The target is a cupin from Pseudomonadota.

Target sequence: MHEGLPTATASPTCRVLRASDPALAEQGVFYASGISAQTTGATGLSLHRVTIPPGGLARPHLHAAHETAIYALTGTSKVWYGAALEHHEVVAAGDFLYIPAGMPHQPYNDGAEPAVVLVARTDPNTQESVVLLPELDHLHG

Starting nanobody, numbered sequentially along the chain: EVQLVESGGGLVQTGDSLRLSCAASGSGFSKLYNAWFRQAPGKQRELVARVTTSLSTEYADFAKVRFTISRDTAKQTVYLQMSSLRPEDTAVYYCAVEFIVWQYWGQGTQVTVSS

Backbone model:
Amino acid sequence: MHEGLPTATASPTCRVLRASDPALAEQGVFYASGISAQTTGATGLSLHRVTIPPGGLARPHLHAAHETAIYALTGTSKVWYGAALEHHEVVAAGDFLYIPAGMPHQPYNDGAEPAVVLVARTDPNTQESVVLLPELDHLHG
Amino acid sequence: EVQLVESGGGLVQTGDSLRLSCAASGSGFSKLYNAWFRQAPGKQRELVARVTTSLSTEYADFAKVRFTISRDTAKQTVYLQMSSLRPEDTAVYYCAVEFIVWQYWGQGTQVTVSS
């Protein structure tokens, strides 16, 4: 760690990522970029807005070294979790979900409306930490 | 809302060729993987072919010789060229978009191969 701040030419600074920025405002099936090493120079975290459309299903996966925190903005999503995806939860608007490092999970949206969540992770890179678990792909669908 | 519209299915005879198309609406198509899946009656949905953003491809064993996946990024369309069709290829064929862990399927198009 660090006692002092970087020099003025290398100092980190506050950044606002504007919703109107084409790179951030892009309407994708699943994903809008947010805070990461690539967008703001973040070193310890990322924060993204994920839209899970009706019928959206993640493959079973885990993040080996990183924790995930989720806040549900709108809609309802669901998640299977556990070594054999044996546990289930419903994540409604306003709910928080914590997923520890190494926990297999499979989020999805089987409702009629989009589910929009904020996803924070202790990985500053957008997607590098995903470990797919293909042996679990067909357990729930 | 995401929309994937499959077309090109139908009834064909053993040995025929068929080309399936999938038009995607929305922005960000160039950032997504595209795939075709199929589901025969009473069977689990299975991957047929996948194409990455860099145009690398992956095929199920049954498709490696007879099927070709391709994409046209400018038209936001993905294709599945199927040749030498067999009755066991009868299924609903689904277009899918994928981003890392996320998958979303269209409504599907029926392919029926008669003997």

Every structure here, and every gain, loss or tie in binding, is computed rather than measured.

Q: The binder's Phe99, in CDR3, rests against target Phe30 and Tyr31. Is the F99L variant predicted to bind more strongly?

A: No, it appears comparable, so the starting design remains the incumbent, the best so far. Leucine reaches both rings, suggesting that this contact needs no aromatic side chain.

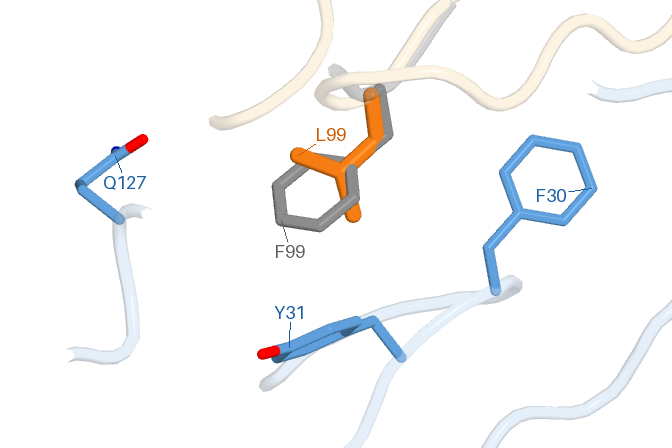
F99L near target Phe30, Tyr31 and Gln127, with the old side chain gray, the new one orange and the target blue. Throughout, dashed lines are the polar contacts of just the one model drawn; the discussion ignores those that don't recur across predictions.

Q: Trp102, in CDR3, nestles among target Phe30, Val50, Ile52, Leu57, Ala58 and Pro107. Does W102E make the modelled association less stable?

A: Yes, and the incumbent stays. No reliable binding arrangement emerges. A charged carboxylate is probably costly to bury in such a nonpolar pocket.

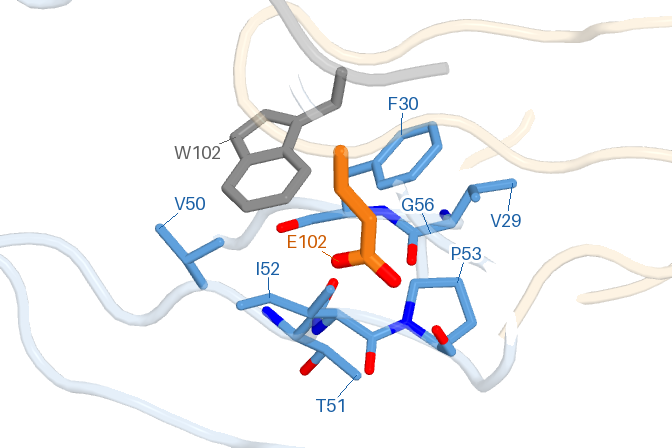
W102E, laid onto the earlier design's pose, near target Phe30, Val50 and Ile52.

Q: Ile100, in CDR3, touches target Gln127. What's the likely effect of I100K?

A: Likely a gain in binding, and this becomes the incumbent. Lysine keeps Gln127 and adds target Tyr31. No salt bridge appears, so its longer reach may be what helps.

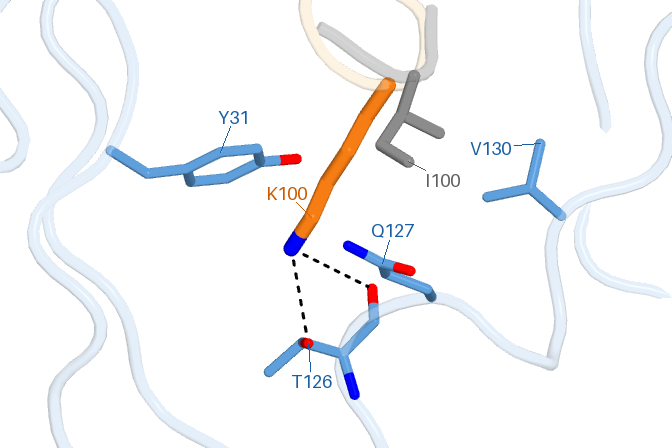
I100K near target Tyr31 and Gln127.

Q: Tyr104, in CDR3, lies against target Phe30, Pro53 and Gly55. Is the Y104D variant predicted to bind more strongly?

A: No, it appears to bind more weakly and is dropped. Aspartate retains only Phe30, and seems too short and polar to cover this patch.

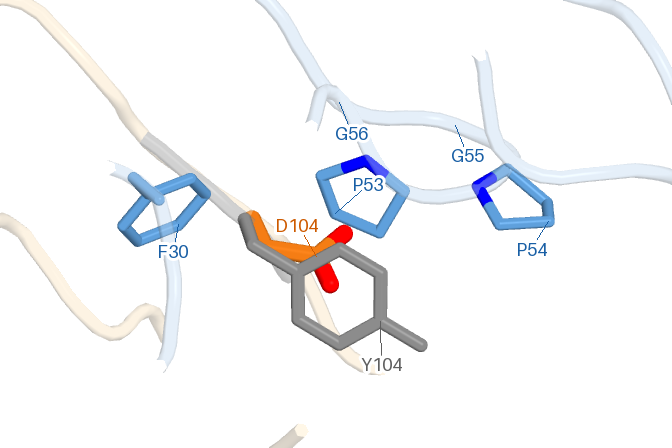
Y104D near target Phe30, Pro53 and Gly55.

Q: Gln103, in CDR3, makes a backbone hydrogen bond with target Leu57 and leans on Arg59. Does Q103I make the modelled association less stable?

A: Yes, so glutamine stays. Isoleucine keeps the bond but packs against Leu57 instead of Arg59, while the binder's Lys100 reaches target Glu128. A neutral, polar side chain may be the better neighbor for arginine.

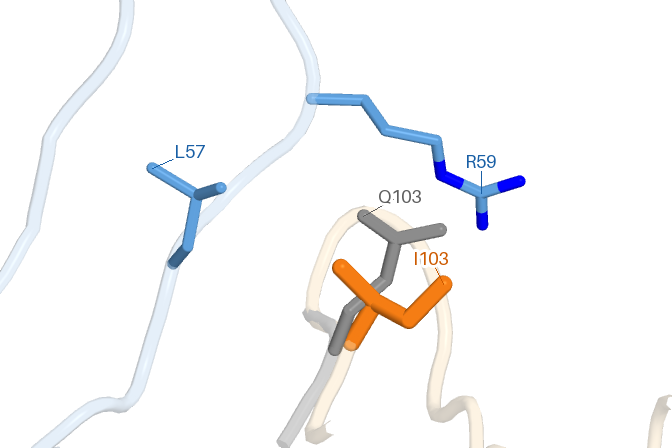
Q103I beside target Leu57 and Arg59.

Q: The incumbent's Tyr104 still covers target Phe30, Pro53 and Gly55. What's the likely effect of Y104L?

A: Likely a gain in binding, and leucine joins Lys100 in the incumbent. Here it touches only Gly55, so the contacts do not explain the gain, though a compact nonpolar group may fit more easily.

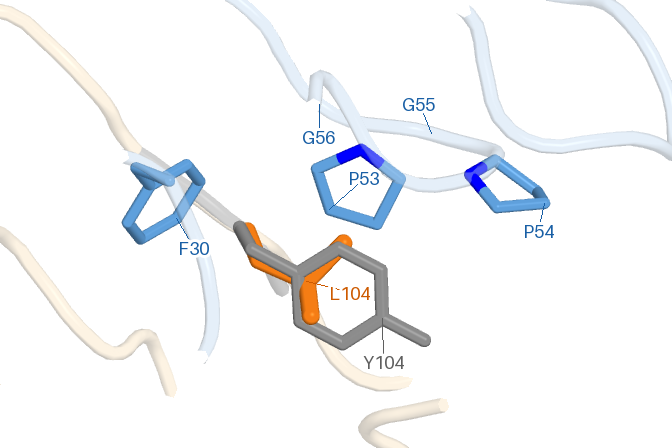
Y104L near target Phe30, Pro53 and Gly55.

Q: In CDR3, Val97 grazes target Phe30, while Phe99 meets Phe30 and Tyr31. Is the V97F+F99T variant predicted to bind more strongly?

A: Yes, and both replacements enter the incumbent. Phe97 still only grazes Phe30. Thr99 keeps Phe30, gives up Tyr31 and hydrogen-bonds through its backbone to target Arg59, with which the binder's Glu98 now forms a salt bridge. In CDR1, Gly28 and Phe29 engage target Val29, while framework Val2 and Gln44 lose contacts. The loops may have settled more favorably, but neither replacement can be credited alone.

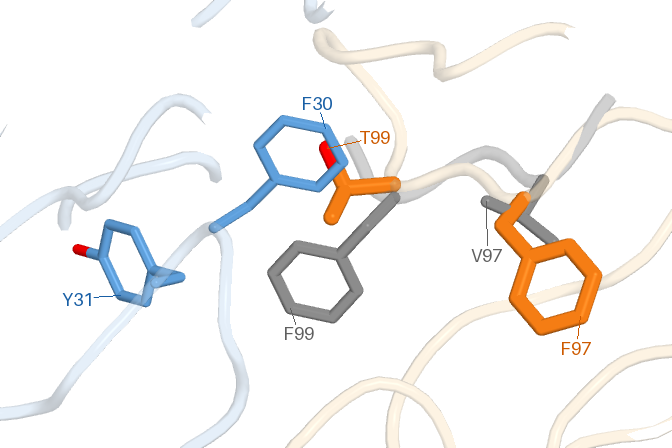
V97F+F99T near target Phe30 and Tyr31.

Q: The binder's Phe29, in CDR1, presses on target Val29. Does F29P make the modelled association less stable?

A: Yes, much less stable, and it is rejected. Proline touches target Gly28 instead, and the binder's Gly28 loses its backbone bond with Val29. The rigid ring probably distorts the loop.

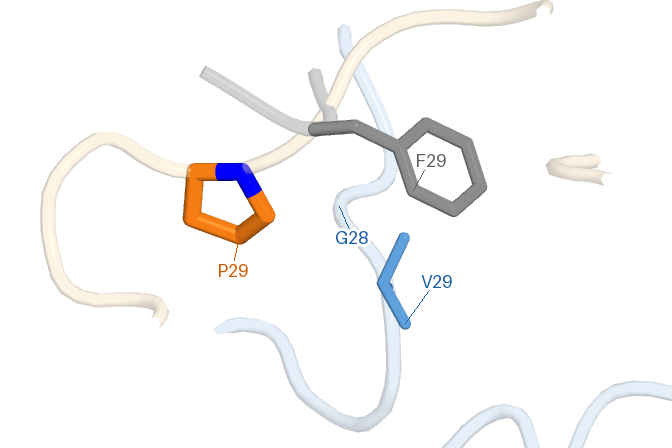
F29P near target Gly28 and Val29, with the old binder laid onto the new pose.

Q: The binder's Thr99 touches target Phe30 and bonds through its backbone to Arg59. What's the likely effect of T99K?

A: Likely a loss in binding, so threonine stays. Lysine reaches target Phe30 and Tyr31, but Arg59 loses its hydrogen bonds to binder positions 99 and 100 and its salt bridge with Glu98. Added length or positive charge may upset that network.

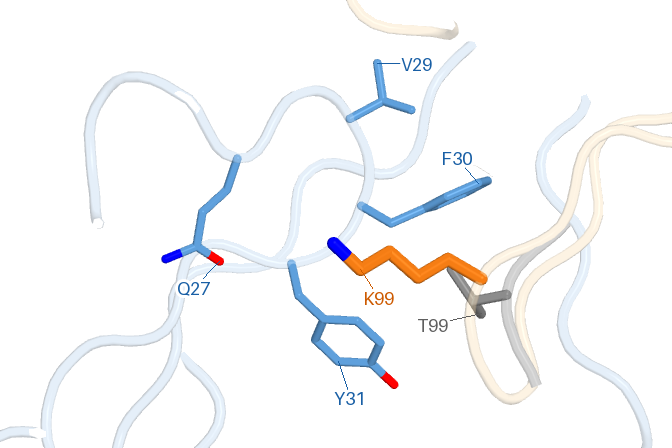
T99K near target Phe30 and Tyr31.

Q: Leu32, in CDR1, contacts target Phe30, and the binder's Gln103 meets Leu57 and Arg59. Is the L32I+Q103K variant predicted to bind more strongly?

A: No, it appears far weaker and is discarded. Ile32 shifts to target Val29, which the binder's Gly28 and Phe29 release. Lys103 keeps glutamine's contacts but puts a positive charge beside Arg59. Either change could be responsible.

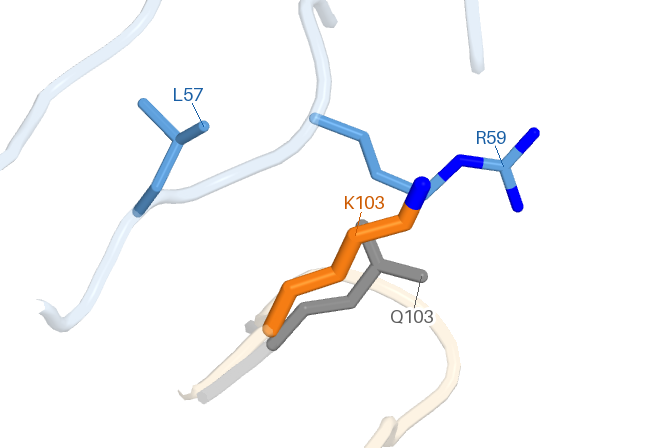
Q103K beside target Leu57 and Arg59.

Q: The binder's Phe97 skims target Phe30, and Leu104 now covers Phe30, Pro53 and Gly55. Does F97T+L104F make the modelled association less stable?

A: Yes, by a wide margin, and the incumbent stands. Thr97 still skims Phe30, while Phe104 keeps only Gly55. CDR1 loses contacts with target Val29 and Phe30, despite new framework contacts. Phe97 may brace the loops, or a ring at 104 may crowd them.

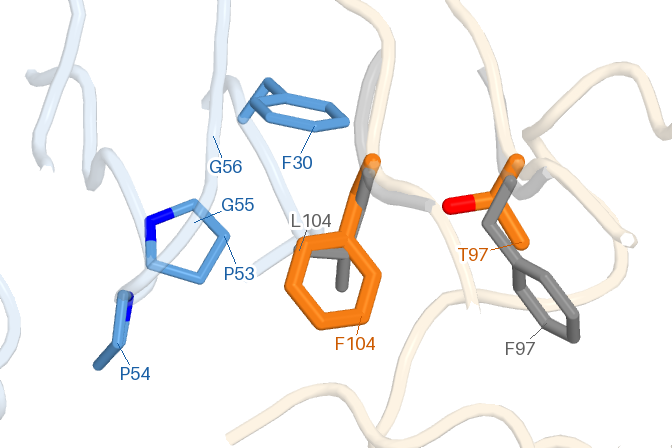
F97T+L104F near target Phe30, Pro53 and Gly55.

Q: The binder's Phe29 rests on target Val29. Val101, in CDR3, contacts target Ala58, His61 and Val130 and pairs backbones with Arg59. What's the likely effect of F29L+V101Q?

A: Likely a loss in binding, and neither is kept. Leu29 hardly reaches Val29. Gln101 gains a hydrogen bond to target Tyr31 and loses only Ala58. Reduced nonpolar packing at either site may outweigh the new bond.

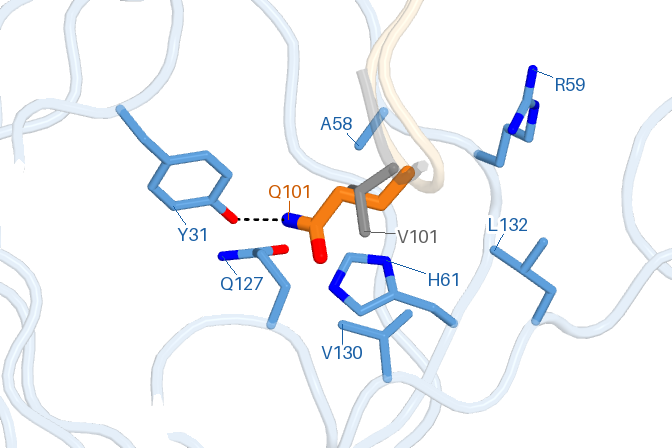
V101Q near target Tyr31, Ala58, Arg59, His61 and Val130.

Q: The binder's Gly28 pairs backbones with target Val29, which its Phe29 also touches. Is the G28D+F29Y variant predicted to bind more strongly?

A: No, it appears weaker and is set aside. Tyr29 keeps the packing, but Asp28 loses the bond, and the binder's Val101 leaves target His61. Glycine's flexibility may matter, although this pair cannot show that.

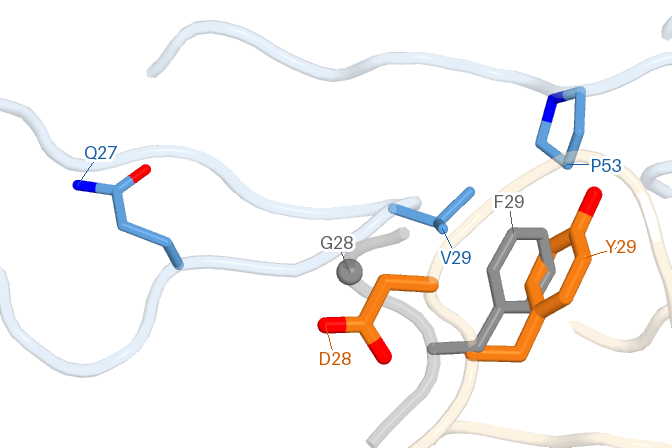
G28D+F29Y near target Gln27, Val29 and Pro53.

Q: The binder's Leu32 sits against target Phe30. Does L32N make the modelled association less stable?

A: Yes, far less stable, so leucine stays. Asparagine moves to target Val29, which trades the binder's Gly28 and Phe29 for Val2 and Phe97. CDR1 slipped similarly in the Ile32 variant, suggesting that leucine's shape matters as well as its nonpolar character.

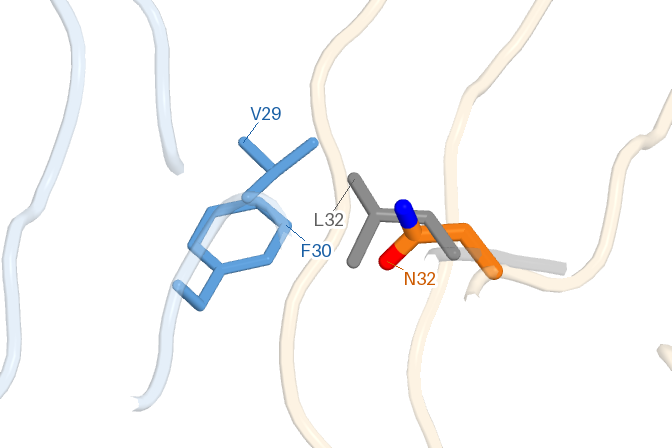
L32N near target Val29 and Phe30.

Q: The binder's Trp102 fills its pocket, now also touching target Gly56. What's the likely effect of W102M?

A: Likely a loss in binding, and tryptophan is retained. Methionine gains target Tyr31 but loses Val50, Gly56 and Pro107, and the binder's Thr99 loses its bond to Arg59. The pocket seems to need bulk as well as hydrophobicity.

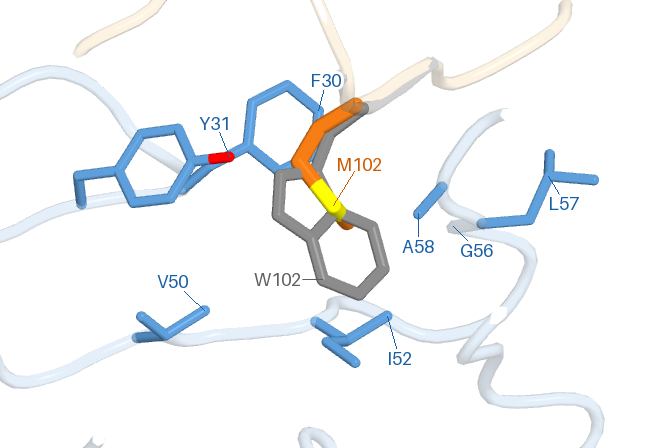
W102M among target Phe30, Tyr31, Val50, Ile52 and Leu57.

Q: The binder's Phe29 contacts target Val29, and Lys100 now bonds through its backbone to Arg59. Is the F29W+K100H variant predicted to bind more strongly?

A: No, it appears weaker, leaving the incumbent in place. Both keep their contacts, while Trp29 adds target Pro53 and His100 adds Val130 and Leu132. These contacts do not account for the loss.

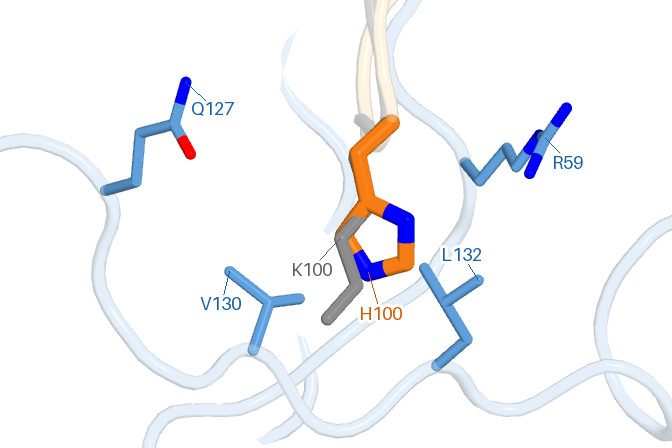
K100H near target Arg59, Val130 and Leu132.

Q: The binder's Gly28 bonds to target Val29, while Val101 meets Ala58, Arg59, His61 and Val130. Does G28R+V101L make the modelled association less stable?

A: Yes, much less stable, and it is not adopted. Leu101 preserves valine's contacts, but Arg28 loses the backbone bond and the binder's Trp102 leaves target Gly56. Losing glycine is again a suspect, though leucine could contribute.

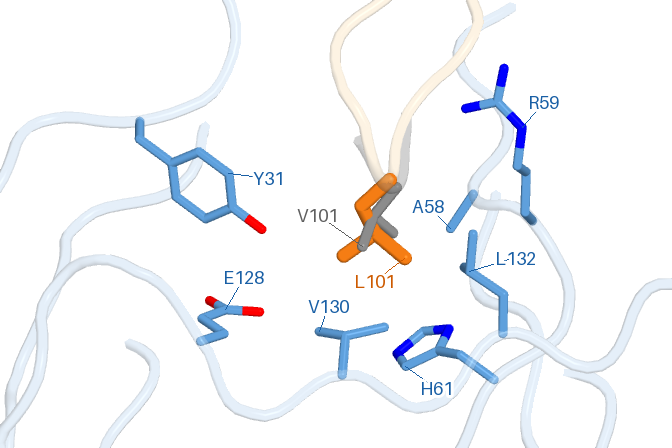
V101L near target Ala58, Arg59, His61 and Val130.

The best design overall carries V97F+F99T+I100K+Y104L and is predicted to bind far more strongly than the start, with a confidently modelled interface.

Final sequence: EVQLVESGGGLVQTGDSLRLSCAASGSGFSKLYNAWFRQAPGKQRELVARVTTSLSTEYADFAKVRFTISRDTAKQTVYLQMSSLRPEDTAVYYCAFETKVWQLWGQGTQVTVSS

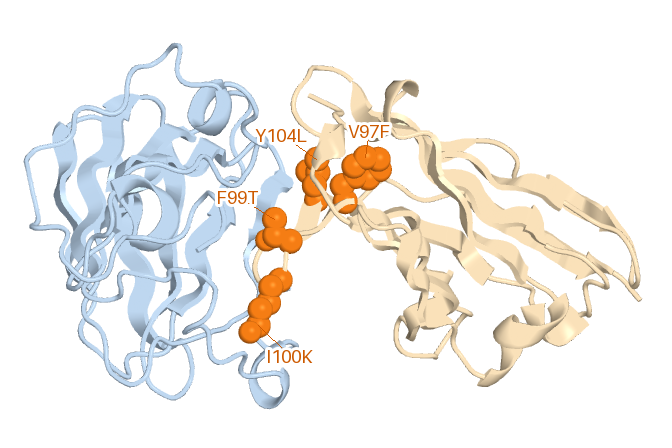
The final complex, with the target pale blue, the binder pale orange and the changed side chains as orange spheres.

Q: What does this target want from a binder?

A: The predictions favor a large aromatic anchor, Trp102, in the nonpolar pocket around target Phe30, Ile52 and Leu57. Around it, CDR3 backbone bonds hold target Leu57 and Arg59, and the binder's Glu98 supplies a salt bridge to Arg59. The preferred neighbors are Phe97 together with a small Thr99, a long Lys100, a compact nonpolar Val101, a neutral polar Gln103 and an aliphatic Leu104.

In CDR1, the predictions favor flexible Gly28 and aromatic Phe29 against target Val29, and Leu32 against target Phe30. They argue against acids at binder positions 102 and 104, a smaller anchor, lysine at 99, isoleucine at 103, proline at 29 and asparagine at 32. Evidence for positions 28, 97 and 101 comes only from paired replacements and is less certain. Added contacts alone are a poor guide, while every large predicted loss came with a broken backbone bond between binder position 28 and target Val29.